The target is a sulfurtransferase from Betaproteobacteria.

Target sequence: MPVQRLFVATATALMLLSIHACSRDSGPALAAPEAFAQAQAGKLTLIDIRRPDEWRQTGVAKNALRINMAHPQGASGFVQQVATEVGGDRNTPIGLICRTGNRTSHMQHALREAGFTQVYNIKEGMVGSAAGPGWIARGLPVEPCKTC

Starting binder sequence: DDELYDFLENYFDDNARRILRILRRSGRQEFTAEEVRDVLYEYARIYFGNDAEKLEKKIDEYLELYAGNPDEEFSPEDVLEIFMMVMAEIYQQ

The predicted pose of the binder on its target:
């Protein structure tokens, strides 16, 4: 009786810990200055996955493509748009940027599941997070997008 | 209002229109996570019946993606996009 209760409690705790471990972000990342340097050199396709209202509000990282993650066909629609932009080359190095790194973590996973081999998350985003001060606070180039 | 309409061009359906009307009626420009749950859970319960619990779970997941600092609030655009991403994931077209 007591031994069986201990085993059940242990198994439950292990399952909860496994669920927490599976939900953590473990994908490759780039600091914003490195992402800018690589994009400027033509070695990285930088993509801003935010909404048009957010692009109007802050501007867009210089040289970033604007591809909203929200697509009527869901994640597969976003993946198809990215694939089109890179000419179907799923080995293209891609850097994703959003506001604070959470949305890009989600879409990084979606792209990698679809066979993209070099997808990096700019975890500090445009406005900063625990990963760093963000594109804007670092003084990196921003292109206005008032008409976005 | 114009920004919400521009966003809707990609997600035009009856659910998007109803959510937009609810948000407009509130007159609010910022929503706490609890206020977003109140709106979206009630909507799911009214219109999606047996699927409501599945929608609620996904709403919570997407809320985390749009959260900034714990005290930061959600825009009407965030609320609409969260619901539309949930709908696309559950009912993917």
């Amino acid at each position: 009786m007591p031994v069986q209760r201990l085993f059940v409690a242990t198994a439950t705790a292990l399952m909860l810990l496994s669920i927490h471990a599976c939900s953590r972000d473990s994908g490759p990342a780039l600091a914003a200055p490195e992402a800018f340097a690589q994009a400027q050199a033509g070695k990285l396709t930088l993509i801003d996955i935010r909404r048009p209202d957010e692009w109007r509000q802050t501007g867009v990282a210089k040289n970033a493509l604007r591809i909203n993650m929200a697509h009527p066909q869901g994640a597969s629609g976003f993946v198809q748009q990215v694939a089109t932009e890179v000419g179907g080359d799923r080995n293209t190095p891609i850097g994703l940027i959003c506001r604070t790194g959470n949305r890009t973590s989600h879409m990084q996973h979606a792209l990698r599941e679809a066979g993209f081999t070099q997808v990096y998350n700019i975890k500090e985003g445009m406005v900063g997070s625990a990963a760093g001060p963000g594109w804007i606070a670092r003084g990196l180039p921003v292109e206005p997008c008032k008409t976005c | 209002d114009d920004e919400l309409y521009d966003f809707l061009e990609n997600y035009f359906d009856d659910n998007a229109r109803r959510i937009l009307r609810i948000l407009r009626r509130s007159g609010r420009q910022e929503f706490t996570a609890e206020e977003v749950r109140d709106v979206l859970y009630e909507y799911a319960r009214i219109y999606f019946g047996n699927d409501a619990e599945k929608l609620e779970k996904k709403i919570d997941e997407y809320l985390e993606l749009y959260a900034g600092n714990p005290d930061e609030e959600f825009s009407p655009e965030d609320v609409l996009e969260i619901f539309m991403m949930v709908m696309a994931e559950i009912y993917q077209q």

Every structure and every verdict on binding here came from computation, not from experiment.

## Candidate 1

We began with Leu65→Ile/Glu77→Leu, a pair expected to help binding greatly. In the binder's fourth helix, Leu65 had rested against the target's His106. Isoleucine kept that contact, leaned on the target's Arg103 too, and formed a backbone-to-backbone hydrogen bond with it.

In the fifth helix, Glu77 had lain against the target's Arg51 and Asp53, acid beside acid. Leucine touched both residues without that charge, plausibly relieving a repulsion. Neither swap could be credited alone, and both went into the new reference, our best design so far.

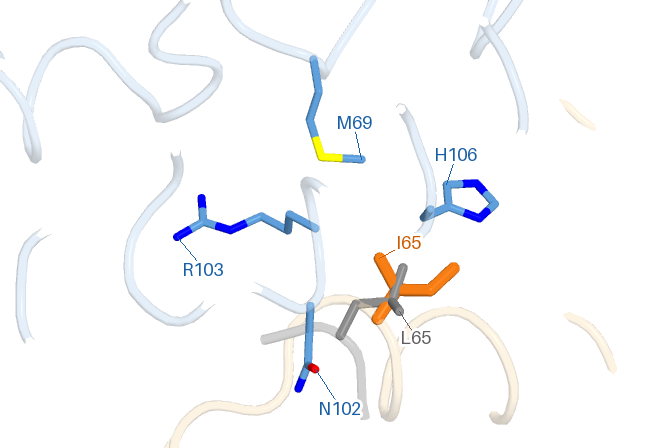
Leu65→Ile near the target's Met69, Asn102, Arg103 and His106, with the old side chain gray, the new one orange and target residues blue. Throughout, dashed lines are the polar contacts of just the one model drawn; a bond that most other predictions lack is treated as absent in the text.

## Candidate 2

Asn69→His was expected to hurt badly. From a binder loop, the asparagine had hydrogen-bonded to the backbone of the target's Gly128. Histidine found no lasting partner, and the binder's Glu81 lost its hydrogen bond to the target's Asn68. The ring probably could not reproduce the small amide's geometry.

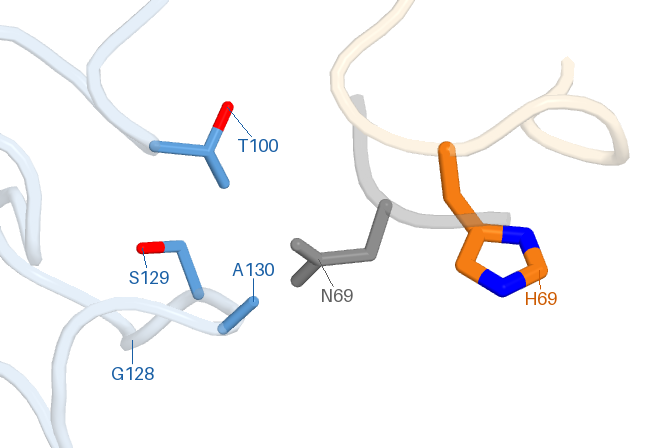
Asn69→His beside the target's Thr100, Gly128, Ser129 and Ala130.

## Candidate 3

With Asp78→Gln/Met85→Lys, we expected binding to suffer heavily. Both sat in the binder's fifth helix, where Asp78 had formed a salt bridge with the target's Arg51 and Met85 had covered the target's Ala70 and Gly74. The variant could not be placed reliably on the target. Removing a charge pair or putting a charge on a nonpolar patch could each explain that.

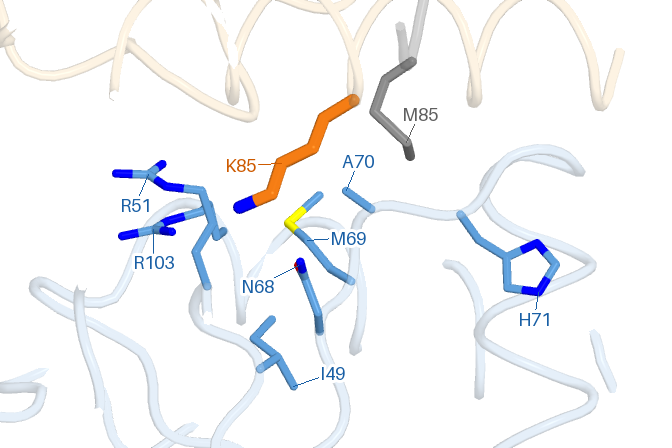
Met85→Lys laid onto the reference pose, near the target's Arg51, Met69, Ala70 and His71.

## Candidate 4

Ile65→Thr was expected to do serious harm. Isoleucine had nestled against the target's Arg103 and His106, whereas with threonine the binding arrangement became uncertain. Threonine is branched like isoleucine but smaller and polar, which suggested that this spot needed hydrophobic bulk.

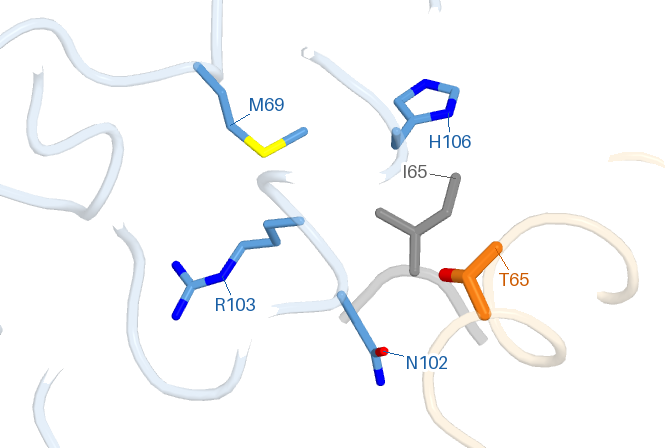
Ile65→Thr laid onto the reference pose, near the target's Arg103 and His106.

## Candidate 5

Next came Phe7→Met/Glu72→Ala, expected to hurt severely. The binder's Phe7, in the first helix, had no steady target contact, while its loop residue Glu72 had paired with the target's Arg99. No trustworthy complex emerged. Losing that salt bridge was a plausible cause, though replacing the phenylalanine might also have unsettled the binder's fold.

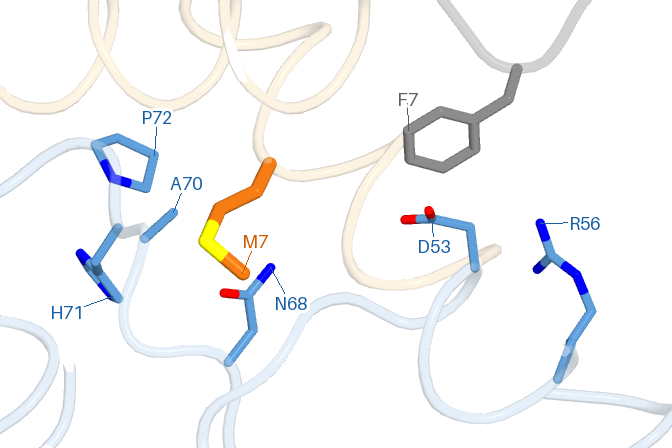
Phe7→Met laid onto the reference pose, with the target's Asp53, Arg56, Ala70 and His71.

## Candidate 6

For Gly68→Asp, the expectation was a large loss in binding. This binder loop glycine had only grazed the target's Arg99, Thr100 and Asn102. Aspartate gained a salt bridge to Arg99 and a hydrogen bond to Thr100. Yet the binder's Asn69, Leu77 and Glu81 lost their respective links to the target's Gly128, Asp53 and Arg51. Accommodating a side chain may have shifted the binder, so attractive local contacts came at a wider cost.

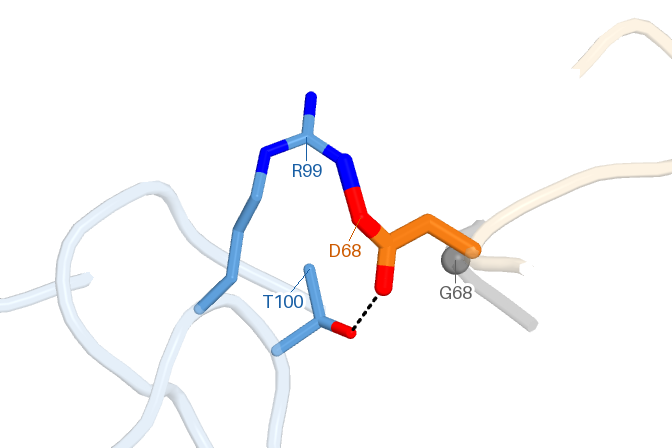
Gly68→Asp beside the target's Arg99 and Thr100.

## Candidate 7

Leu77→Lys was expected to hurt considerably. Where leucine had pressed against the target's Arg51 and Asp53, lysine hardly reached them, and the binder's Asn69 and Glu81 lost their hydrogen bonds to the target. With opposite charges side by side, this patch might repel either an acid or a base.

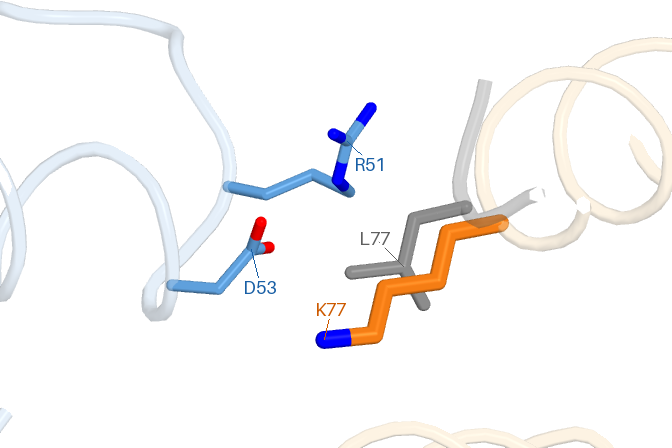
Leu77→Lys beside the target's Arg51 and Asp53.

## Candidate 8

A steep drop in binding was expected from Glu81→Met. This fifth-helix glutamate had lain against the target's Arg51 and Ala70, forming a salt bridge with Arg51 and a hydrogen bond with the target's Asn68. With methionine, the binder's placement was doubtful. Similar length apparently could not replace the polar tip.

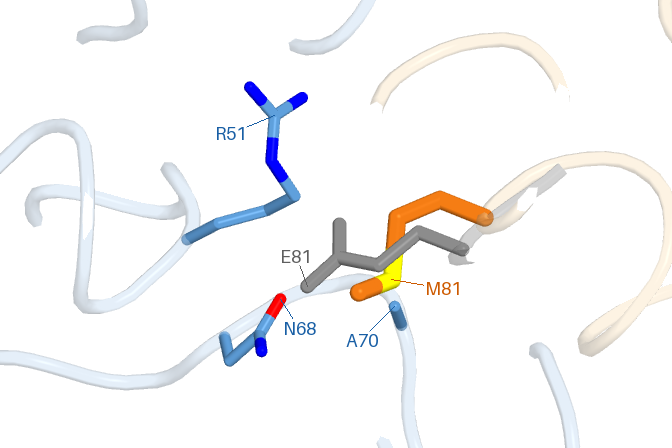
Glu81→Met laid onto the reference pose, near the target's Arg51, Asn68 and Ala70.

## Candidate 9

Leu77→Met was expected to make little difference. Methionine rested against the target's Arg51 and Asp53 just as leucine had, consistent with a site suited to uncharged, hydrophobic side chains. The reference kept leucine.

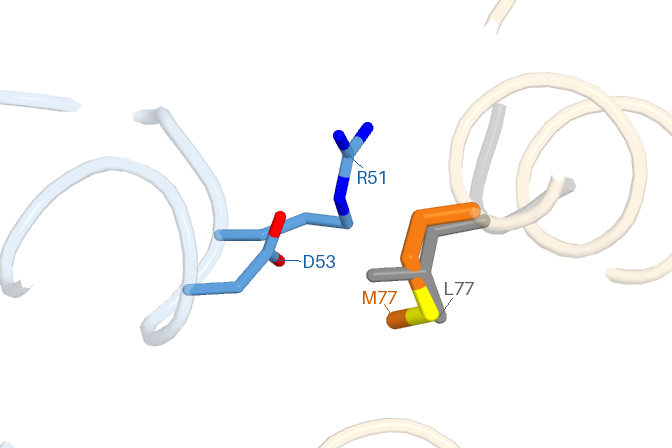
Leu77→Met beside the target's Arg51 and Asp53.

## Candidate 10

Together, Asn69→His/Gln92→Met were expected to hurt substantially. Near the binder's end, methionine settled against the target's Gln73, which glutamine had only brushed. But the hydrogen bonds to the target's Gly128 and Asn68 vanished again. Since histidine alone had done the same, it was the likely cause.

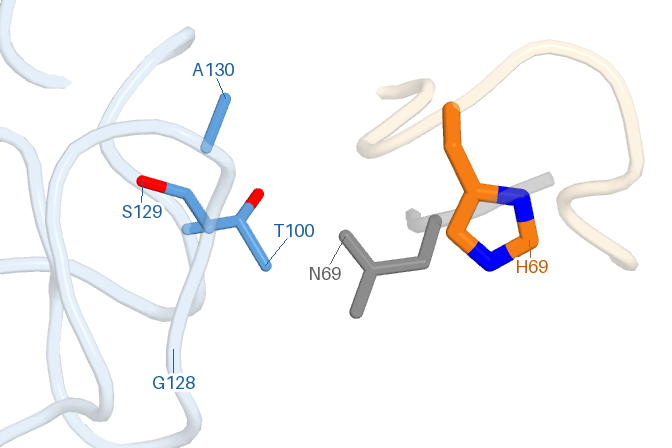
Asn69→His beside the target's Thr100, Gly128, Ser129 and Ala130.

## Candidate 11

We expected major harm from Tyr66→Met/Glu81→Leu. The binder's Tyr66, in the fourth helix, had lain against the target's Met69 and Arg103, and leucine could not make Glu81's polar bonds. No dependable binding arrangement was found. This echoed the earlier hydrophobic swap at position 81, so the tyrosine's own importance stayed unresolved.

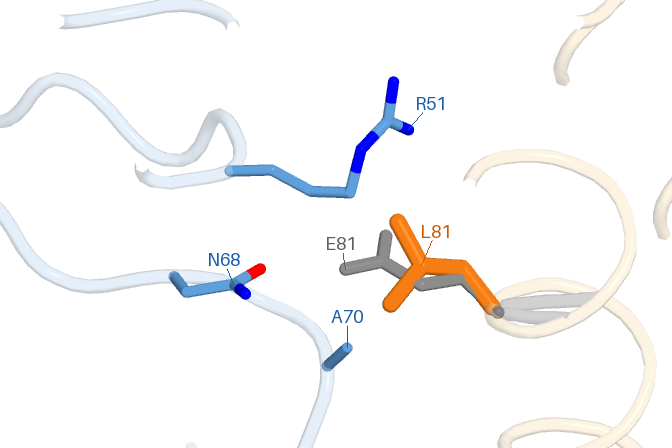
Glu81→Leu laid onto the reference pose, near the target's Arg51, Asn68 and Ala70.

## Candidate 12

Ala88→Gly was expected to help. In the binder's fifth helix, alanine had skimmed the target's loop from His71 to Gly74, and glycine also touched it only lightly. The gains lay elsewhere: the binder's Tyr62, Asn69 and Met84 settled against the target's His106, Thr100 and Pro72, respectively, although Glu81 lost its salt bridge to the target's Arg51. Removing a methyl group perhaps let the binder seat better. This became the reference.

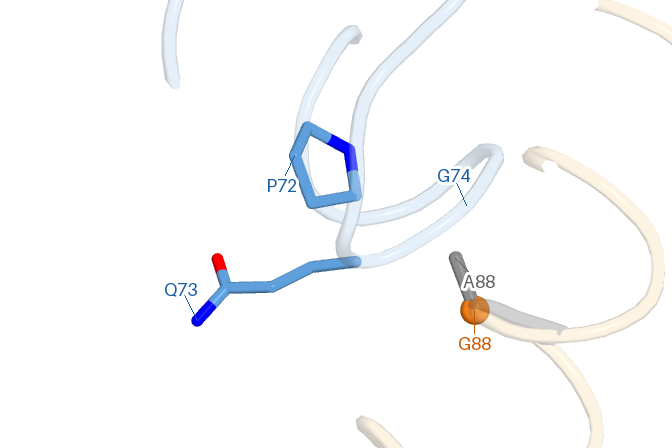
Ala88→Gly near the target's Pro72, Gln73 and Gly74, with the old binder laid onto the new pose.

## Candidate 13

Glu3→Asp was expected neither to help nor to hurt. This first-helix position made no steady target contact with either acid, and the reference stood.

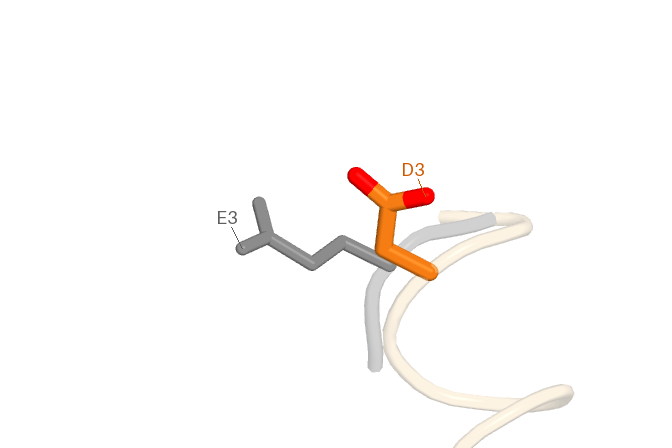
Glu3→Asp, with no target residue close enough to draw.

## Candidate 14

Glu61→Lys was expected to hurt sharply. The fourth-helix glutamate had no lasting target contact, and lysine merely brushed the target's His106. However, the binder's Tyr62 lost its packing against His106, Ile65 its backbone bond to the target's Arg103, and Asn69 its packing against the target's Thr100. Reversing the charge near an arginine-bearing surface may have displaced the helix.

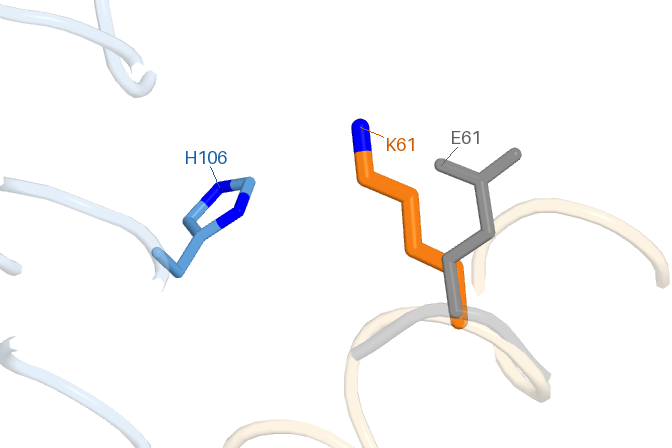
Glu61→Lys beside the target's His106.

## Candidate 15

Glu3→Asp/Met84→Ile left expected binding about the same. Position 3 again made no steady contact. In the binder's fifth helix, Met84 had spanned the target's Ala70, His71 and Pro72, while isoleucine touched only His71, so that wider reach seemed dispensable. Neither swap was kept.

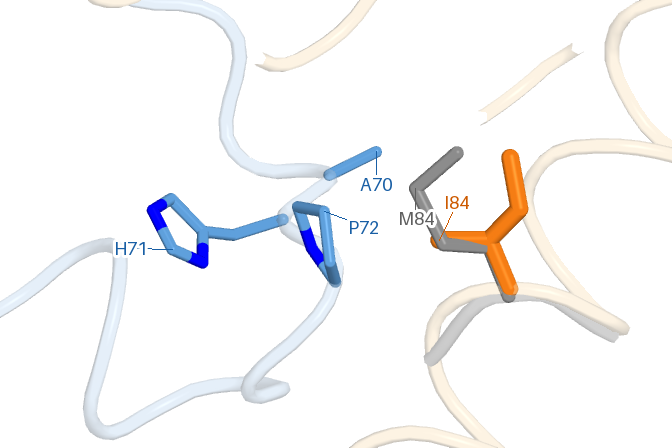
Met84→Ile beside the target's Ala70, His71 and Pro72.

## Candidate 16

From Asp6→Glu we expected no real change. Neither acid engaged the target from the binder's first helix. The binder's Tyr62 lost its packing against the target's His106 at no evident cost, and the reference remained.

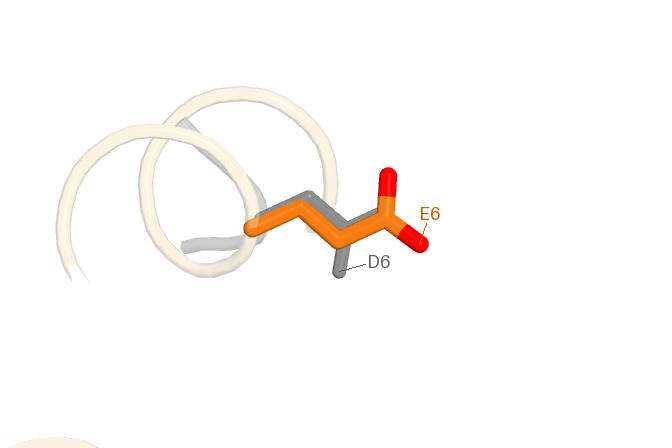
Asp6→Glu, with no target residue close enough to draw.

## Candidate 17

Lys54→Arg/Ser75→Thr was expected to be roughly neutral. In the binder's fourth helix, neither lysine nor arginine held a target contact, and at loop position 75 both serine and threonine only grazed the target's Arg51. These conservative swaps were not carried forward.

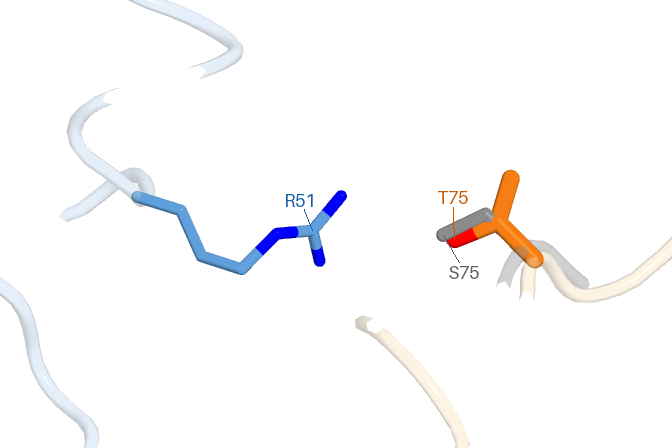
Ser75→Thr beside the target's Arg51.

## The overall best design

Candidate 12 finished best, carrying Leu65→Ile/Glu77→Leu/Ala88→Gly. Its interface was modelled with confidence, and it was expected to bind far better than the starting design.

Final binder sequence: DDELYDFLENYFDDNARRILRILRRSGRQEFTAEEVRDVLYEYARIYFGNDAEKLEKKIDEYLEIYAGNPDEEFSPLDVLEIFMMVMGEIYQQ

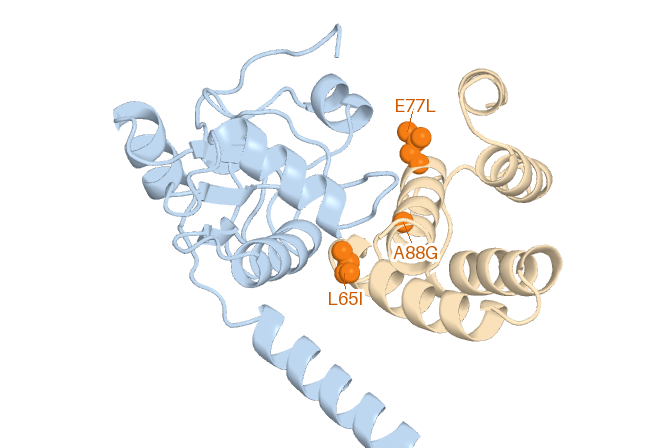
The whole final complex, with the target pale blue, the binder pale orange and side chains that differ from the start as orange spheres.

So what did this target want? Against its Arg103 and His106, the predictions favored hydrophobic bulk at binder position 65, with isoleucine flanked by Tyr62 and Tyr66. In the following loop, they favored glycine at 68 and asparagine at 69, reaching the backbone of the target's Gly128. The binder's Glu72 and Asp78 paired with the target's Arg99 and Arg51, although neither was tested alone.

Along the fifth helix, the predictions favored leucine or methionine at 77, facing the target's Arg51 and Asp53, and glutamate at 81, hydrogen-bonded to the target's Asn68. The target's stretch from Met69 to Ala75 met hydrophobic side chains at binder positions 84 and 85, and glycine was preferred to alanine at 88.

The predictions argued against lysine at binder positions 61 or 77, threonine at 65, aspartate at 68, histidine at 69 and a hydrophobic residue at 81. Above all, they favored preserving the fit of the whole interface over adding a local contact.